# Edits to a minibinder against a maleylpyruvate isomerase N-terminal domain-containing protein

The target is a maleylpyruvate isomerase N-terminal domain-containing protein from Actinomycetota.

Target sequence: MTTKRERAAEEDLGWRNFEDLLQTLSPAQMQEPGYTPEGWSVKDLMAHVGCWMAEAGRELQRMRVGTYEDRPLHVDAMNREFYEANVDLPLPMIRAELFSSRIRMLQEWNALSDVTSDAEDWFVESGSNHYREHVPRLQEWAEELRAGG

Starting binder sequence: MSRENLELFRGESREQMREIFIELIAVALSPDATPRMRRRAARLIARFAGWLGLSNDTLIQELIHFLEYGGDDDE

The two are predicted to dock like this:
């Protein structure tokens, strides 16, 4: 199966949907808290999604160079570390990180000579599935922000 | 065509990359930027410069150096 092309097409479609929603928001709206009950803004969501793509890029690279180890993830702790590392950074930096992380993940995906199930899991779960998981709430939140303004 | 360049050759994506790059530079040069922010921005600027074909641009390289090392200089 030409799995690399199919998964890349799925990622591209999911990214377009996600990024189209982001583009409906002003910079001020992207910084309004309330996306999650914990008080995240869309900027915090962008940091969260970007950090997971950065992780995927690193793990795909390890698969490419032969140093990958399948280890349990501490997802809640990682999410907290990602939030704390980025919460004080300005929106333009967070947007740059998001795009940089995606491009790096795509580059490592394209560079793989052998696509294992671990590679698919990292690429899909940090890319297309992750975008899809957030689209319904992001769409709802974007509508709430417009109604408030 | 290099796989690395596929996304960069979409006109829409390339224009958006330039916009992100310009805003990133503006934030990095803001009086409010901390040394931590400047160093992190320098890394991002270097990445975007590579994707935009600007890695050998002297002004970009001087900017990256300034953000990493030159923020505390008194002239």
């Amino acid at each position: 199966m030409t799995t690399k092309r199919e998964r890349a097409a799925e990622e591209d479609l999911g990214w377009r949907n996600f990024e189209d929603l982001l583009q409906t928001l002003s910079p001020a709206q992207m910084q309004e808290p309330g996306y999650t009950p914990e008080g995240w803004s869309v900027k915090d969501l962008m940091a969260h999604v970007g950090c997971w793509m950065a992780e995927a890029g690193r793990e795909l690279q390890r698969m490419r160079v032969g140093t990958y180890e399948d280890r349990p993830l501490h997802v809640d702790a990682m999410n907290r570390e990602f939030y704390e590392a980025n919460v004080d950074l300005p929106l333009p930096m967070i947007r740059a990180e998001l795009f940089s992380s995606r491009i790096r993940m795509l580059q490592e995906w394209n560079a793989l000579s052998d696509v294992t199930s671990d590679a698919e899991d990292w690429f899909v779960e940090s890319g297309s599935n992750h975008y899809r998981e957030h689209v319904p709430r992001l769409q709802e939140w974007a509508e709430e922000l417009r109604a408030g303004g | 065509m290099s796989r690395e360049n596929l996304e960069l050759f979409r006109g829409e994506s390339r224009e958006q990359m330039r916009e992100i790059f310009i805003e990133l530079i503006a934030v990095a040069l803001s009086p409010d930027a901390t040394p931590r922010m400047r160093r992190r921005a320098a890394r991002l600027i270097a990445r975007f410069a590579g994707w935009l074909g600007l890695s050998n641009d002297t002004l970009i390289q001087e900017l990256i150096h300034f953000l990493e090392y030159g923020g505390d200089d008194d002239e």

All structures and binding outcomes here come from computational prediction, not from measurement.

## 1. Mutant M1S, N5F, Q16T

The predicted effect of M1S, N5F and Q16T on binding is neutral. In binder helix 2, the shorter Thr16 keeps Gln16's contact with target Phe99 but loses its hydrogen bond to target Glu19. Phe5, in helix 1, newly reaches target Leu106, while position 1 stays free. The gain and loss may cancel, or both may be minor. The starting design remains the running best.

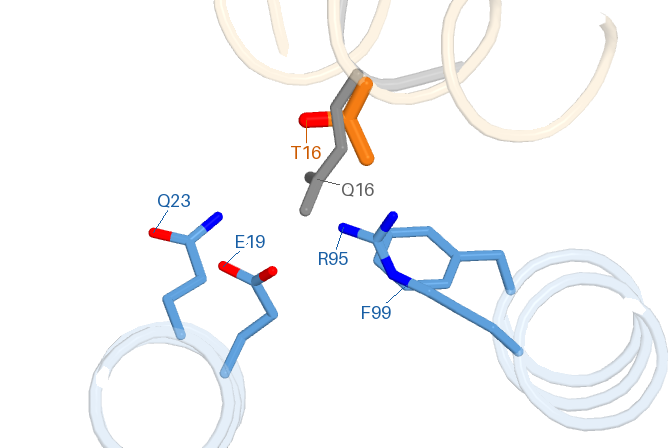
Q16T with target Glu19, Gln23, Arg95 and Phe99; in close-ups the old side chain is gray, the new one orange and target residues blue. Only one of the repeated predictions is pictured each time, with dashes for its possible hydrogen bonds; the description keeps to bonds found in a majority of the models.

## 2. Mutant R3Y, E23P, L24F

With R3Y, E23P and L24F, the binder is predicted to be looser than the running best. Pro23 replaces a salt bridge to target Arg95 with a contact to target Pro92, and proline may also strain helix 2. Phe24 meets target Met93 and Ala96 as leucine does, and position 3 makes no lasting contact. The edits are dropped.

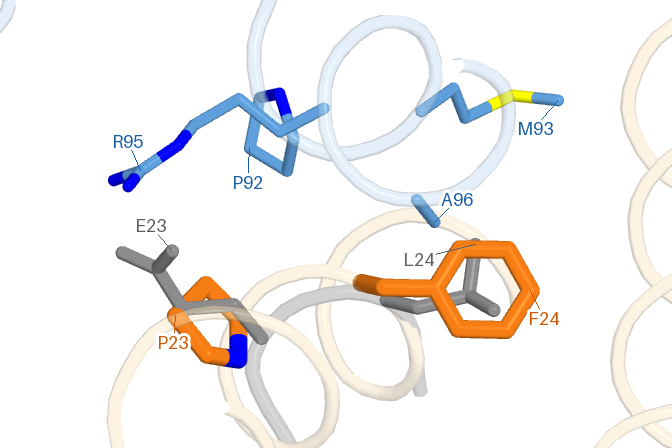
L24F and E23P with target Pro92, Met93, Arg95 and Ala96.

## 3. Mutant R10H, V27L, W51F

Compared with the running best, the binder carrying R10H, V27L and W51F shows a predicted loss of affinity. In helix 3, the smaller Phe51 retains target Ser100 and Ile103 but not Arg104. Leu27 loses target Pro92, and loop residue His10 only grazes target Asp12 and Arg16. Binder Arg36 and Arg40 also lose their hydrogen bonds, suggesting a poorer fit along helix 3. None of the edits is kept.

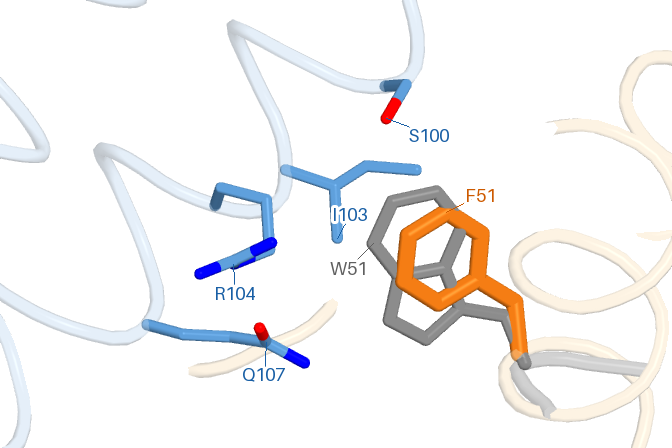
W51F with target Ser100, Ile103, Arg104 and Gln107.

## 4. Mutant R3I, R10Y, M37K

Upon R3I, R10Y and M37K, the complex is predicted to form less readily. Met37 in helix 3 lies against target Pro90 and Met93, whereas Lys37 meets only Leu89; a charged tip probably suits this nonpolar patch poorly. Neighboring binder Arg36 loses its hydrogen bond to the target Ala85 backbone. Tyr10 gains contact with target Leu106 and a hydrogen bond to Asn110, evidently without compensating, and Ile3 stays free. The running best is unchanged.

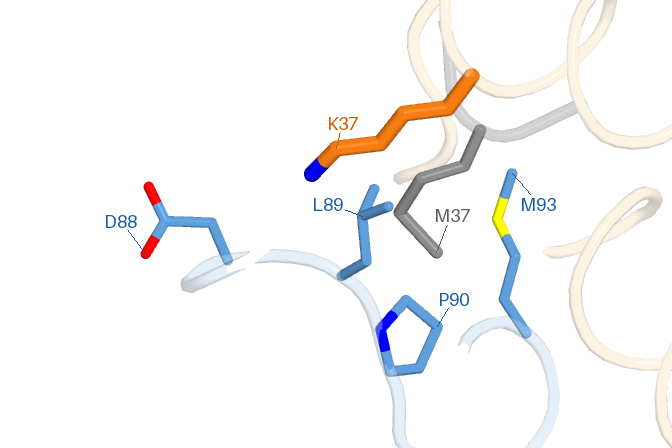
M37K with target Asp88, Leu89, Pro90 and Met93.

## 5. Mutant Q16T, R47D, E68Y

The computed effect of Q16T, R47D and E68Y on binding is neutral. In helix 3, Asp47 keeps the hydrogen bond to target Ser100 and turns a like-charge encounter with target Arg104 into a salt bridge. Thr16 again loses the bond to target Glu19, possibly offsetting this. Position 68, in helix 4, does not engage the target. The edits are not carried forward.

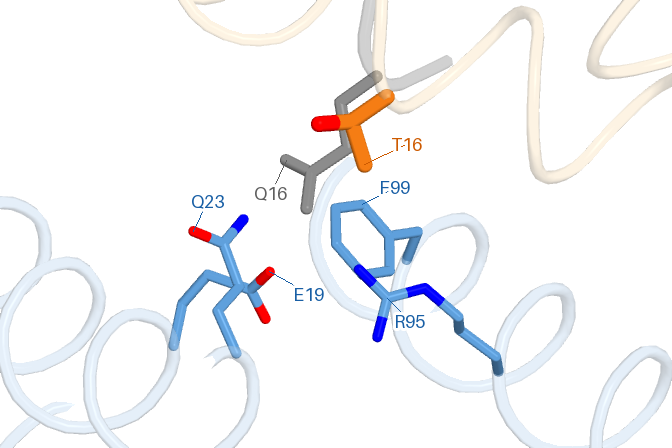
Q16T with target Glu19, Gln23, Arg95 and Phe99.

## 6. Mutant I20L, E23Q, L44S

I20L, E23Q and L44S give a binder that is likely looser, by prediction, than the running best. Leu44 in helix 3 covers target Ala96 and Glu97, but the small, polar Ser44 only brushes Glu97. Leu20 also loses target Ala96, and uncharged Gln23 gives up the salt bridge to target Arg95. Reduced nonpolar cover around Ala96 is a plausible cause. The mutant is set aside.

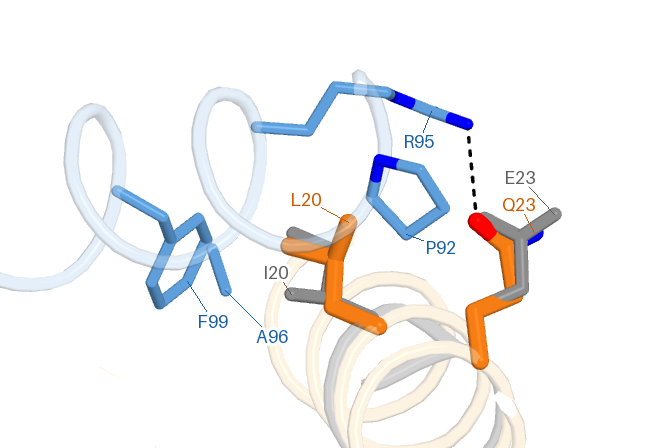
I20L and E23Q with target Pro92, Arg95, Ala96 and Phe99.

## 7. Mutant Q16N, V27L, R36L

Relative to the running best, the binder carrying Q16N, V27L and R36L loses predicted affinity. Asn16 holds neither target Glu19 nor Phe99, and Leu27 again loses target Pro92. Leu36 cannot donate arginine's hydrogen bond to the target Ala85 backbone and leaves the interface. Each edit removes something, so the cost cannot be assigned to one. The starting design stands.

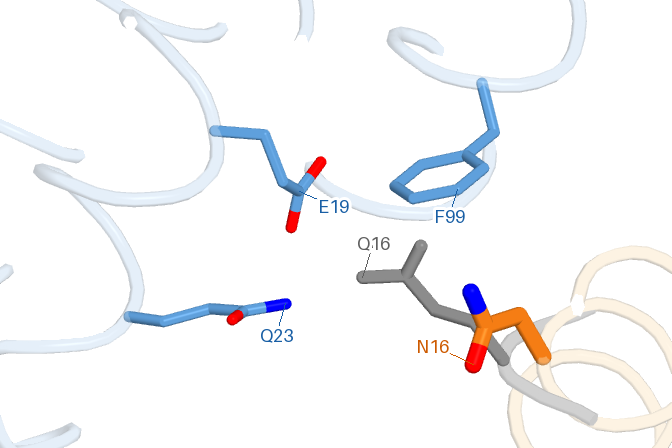
Q16N with target Glu19, Gln23 and Phe99.

## 8. Mutant R10K, Q16M, W51R

With R10K, Q16M and W51R, the modelled complex forms far less readily. Trp51 spans target Ser100, Ile103 and Arg104, whereas Arg51 keeps only Ile103. Exchanging a broad ring for a positive charge near target Arg104 probably accounts for much of the loss. Met16 keeps target Phe99 without the Glu19 bond, and position 10 stays unengaged. All three edits are discarded.

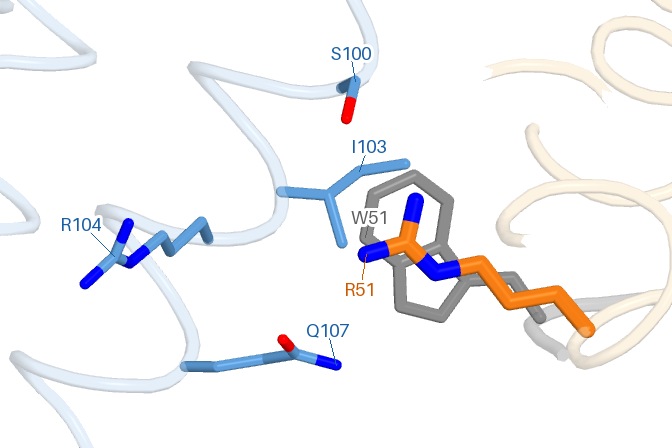
W51R with target Ser100, Ile103, Arg104 and Gln107.

## 9. Mutant I20V, A41I, L44F

The predicted effect of I20V, A41I and L44F on binding is strongly detrimental. Phe44 retains target Ala96 and Glu97, and Ile41 turns a glancing contact with target Met93 into a full one. Val20 loses target Arg95, and binder Arg36 loses its hydrogen bond. These changes hardly explain so large a drop, although added bulk may wedge helix 3 out of position. The running best stays.

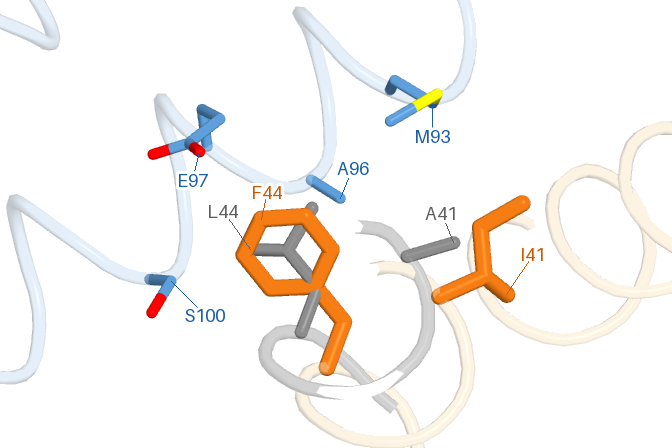
L44F and A41I with target Met93, Ala96, Glu97 and Ser100.

## 10. Mutant E4R, R10M, I20M

E4R, R10M and I20M leave the binder on par with the running best in predicted affinity. Met20 keeps target Arg95 and Phe99 but loses Ala96. Met10 reaches target Ile103 as binder Met17 leaves it, and binder Leu6 gains target Leu106 and Gln107. Position 4 stays free. New contacts from the binder's N-terminal segment may balance the losses. The edits are not retained.

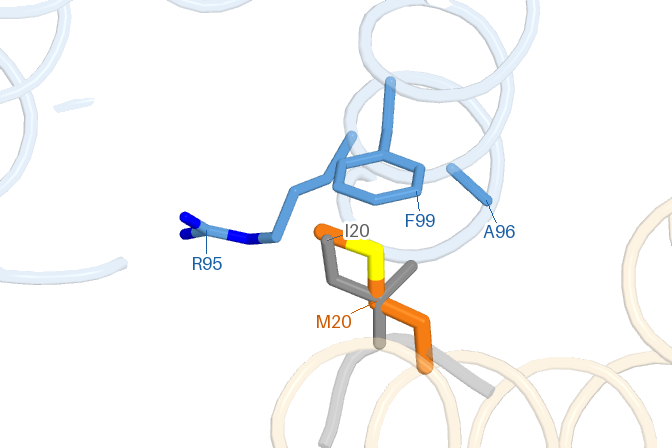
I20M with target Arg95, Ala96 and Phe99.

## 11. Mutant L24N, R36V, R47Y

Against the running best, the binder carrying L24N, R36V and R47Y shows a large loss of predicted affinity. It cannot be placed reliably on the target, so its contacts are unknown. Asn24 puts a polar amide where leucine meets target Met93 and Ala96, and Val36 cannot replace the side-chain bond to target Ala85. Tyr47 adds a ring where arginine bonds to target Ser100. Any of these could contribute, and none is kept.

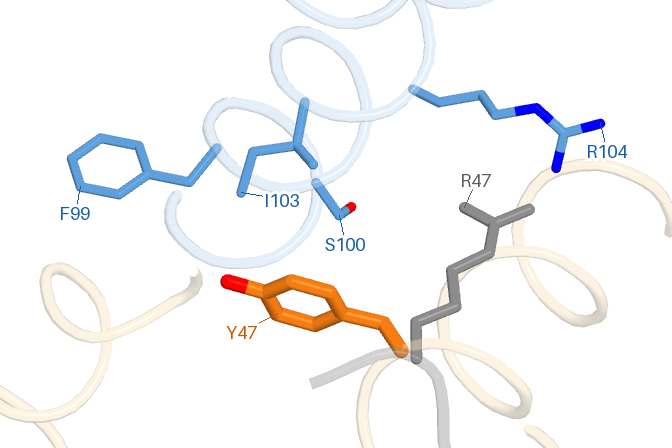
R47Y with target Phe99, Ser100, Ile103 and Arg104.

## 12. Mutant R3N, E4H, L44Y

Upon R3N, E4H and L44Y, the complex is expected to form much less readily. Positions 3 and 4 have no lasting target contact before or after, which points to Tyr44. It keeps target Ala96 and Glu97 and adds Ser100, so lost contacts are not the explanation. Together with mutant 9, this suggests that an aromatic ring is too large here. The starting design remains the running best.

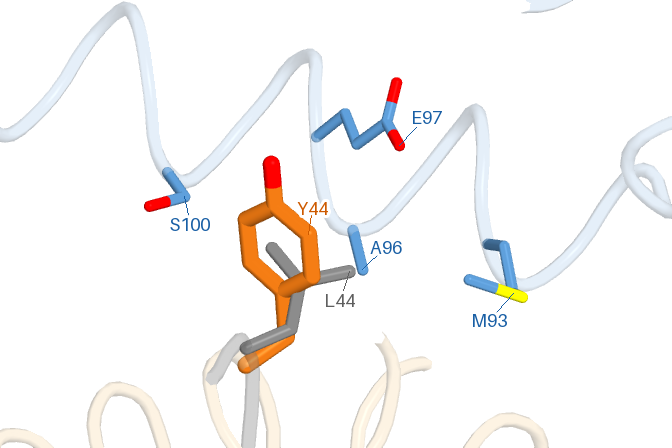
L44Y with target Met93, Ala96, Glu97 and Ser100.

## 13. Mutant E12I, Q16R, E23D

The predicted effect of E12I, Q16R and E23D on binding is favorable. Loop residue Glu12 has no stable partner, but Ile12 settles against nonpolar target Phe99 and Ile103. Binder Arg16 forms a salt bridge with target Glu19, despite lying near positive target Arg95. The loop backbone at binder Arg10 and Gly11 gains hydrogen bonds to target Arg102 and Trp15, respectively. These gains apparently outweigh the Arg95 salt bridge that the shorter Asp23 gives up. All three edits enter the new running best.

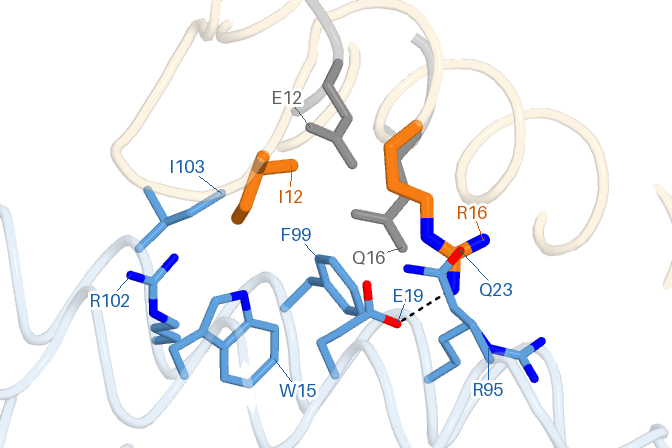
Q16R and E12I with target Trp15, Glu19, Gln23, Arg95, Phe99, Arg102 and Ile103.

## 14. Mutant R10K, R16S, I20V

With R10K, R16S and I20V, binding is modelled as looser than in the running best. Lys10 preserves the contact with target Asp12 and the backbone bond to target Arg102, and Val20 keeps isoleucine's partners. Ser16 loses the salt bridge to target Glu19, the likeliest cause, although binder Trp51 also slips off target Arg104. Mutant 13 remains the running best.

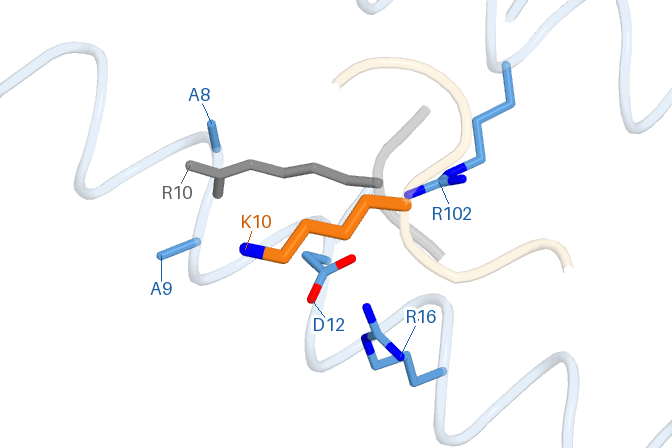
R10K with target Ala8, Ala9, Asp12, Arg16 and Arg102.

## 15. Mutant R10P, I12K, L24F

Compared with the running best, the binder carrying R10P, I12K and L24F shows a steep loss of computed affinity. Charged Lys12 abandons target Phe99 and Ile103, Pro10 loses target Asp12 and Arg102, and binder Gly11 loses its bond to target Trp15. Phe24 keeps its partners and adds target Pro92, so release of the loop is the more apparent cause. The edits are dropped.

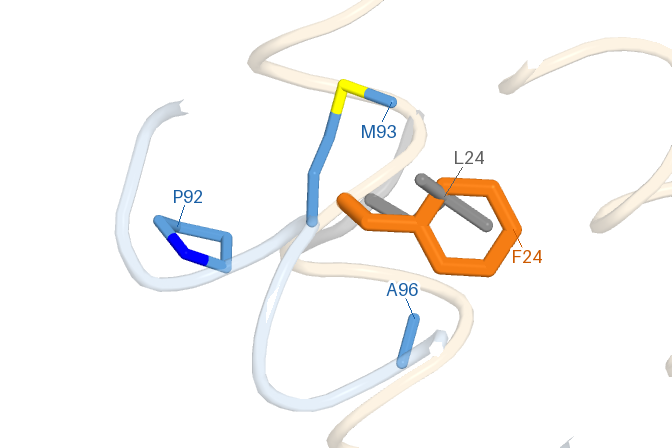
L24F with target Pro92, Met93 and Ala96.

## 16. Mutant N5F, R40L, R47M

Upon N5F, R40L and R47M, the complex is predicted to form more readily. Previously unengaged, position 5 now lays a phenyl ring against target Leu106, Gln107 and Asn110. Leu40 keeps target Leu89 and Met93 while giving up a hydrogen bond to Asn86 and a salt bridge to Glu97. Met47 lies along target Ser100 and Arg104, losing a hydrogen bond but removing the like charge.

Binder Leu8 and Phe9 gain target Ala8, while the loop loses its bonds to target Arg102 and Trp15. Added nonpolar contact and reduced repulsion probably underlie the gain, though no edit is isolated. This mutant becomes the running best.

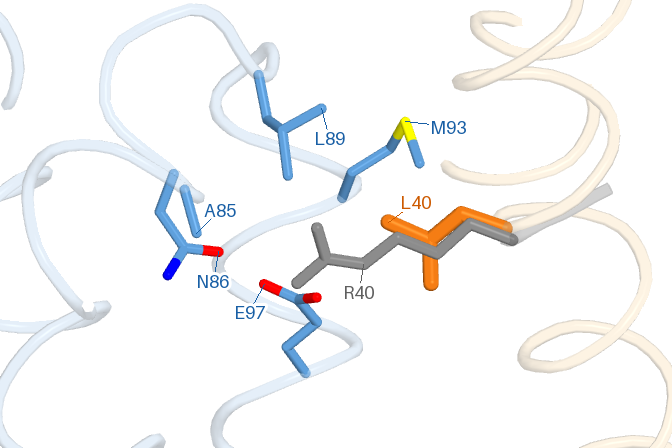
R40L with target Ala85, Asn86, Leu89, Met93 and Glu97.

## The best design and what the target favors

Mutant 16 is the best design overall, carrying N5F, E12I, Q16R, E23D, R40L and R47M. It is predicted to bind better than the starting design, with a confidently modelled interface.

Final binder sequence: MSREFLELFRGISRERMREIFIDLIAVALSPDATPRMRRLAARLIAMFAGWLGLSNDTLIQELIHFLEYGGDDDE

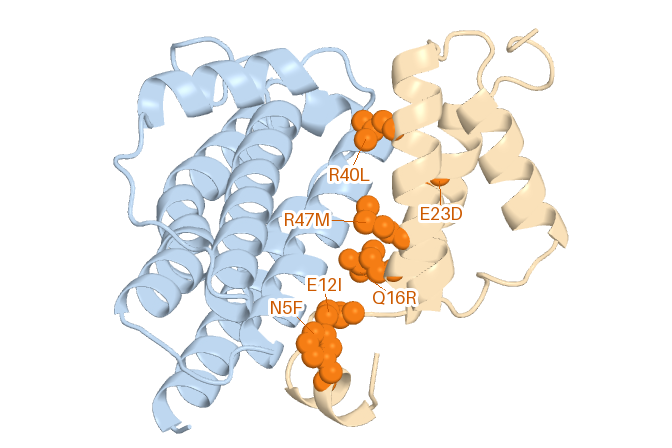
The whole final complex, with the target pale blue, the binder pale orange and side chains that differ from the start as orange spheres.

The predictions favor a largely nonpolar face along target residues 89 to 106. Binder Ile20, Leu24 and Leu44 surround target Ala96, while Val27, Met37 and Leu40 cover the patch from target Leu89 to Met93; these positions suit aliphatic or methionine side chains. Binder position 51 favors tryptophan across target Ser100, Ile103 and Arg104, with uncharged Met47 alongside. Nonpolar Ile12 and Phe5 extend the interface over target Ile103 and Leu106, although Phe5 also appears in a neutral mutant.

The favored polar anchors are binder Arg16, paired with target Glu19, and binder Arg36, bonded to the target Ala85 backbone. Salt bridges from binder positions 23 and 40 appear dispensable.

With the caution that edits are always tested in groups, the predictions argue against aromatic rings or serine at binder position 44, positive charge at 12, 37 or 51, asparagine or phenylalanine at 24, leucine at 27, and proline at 10 or 23.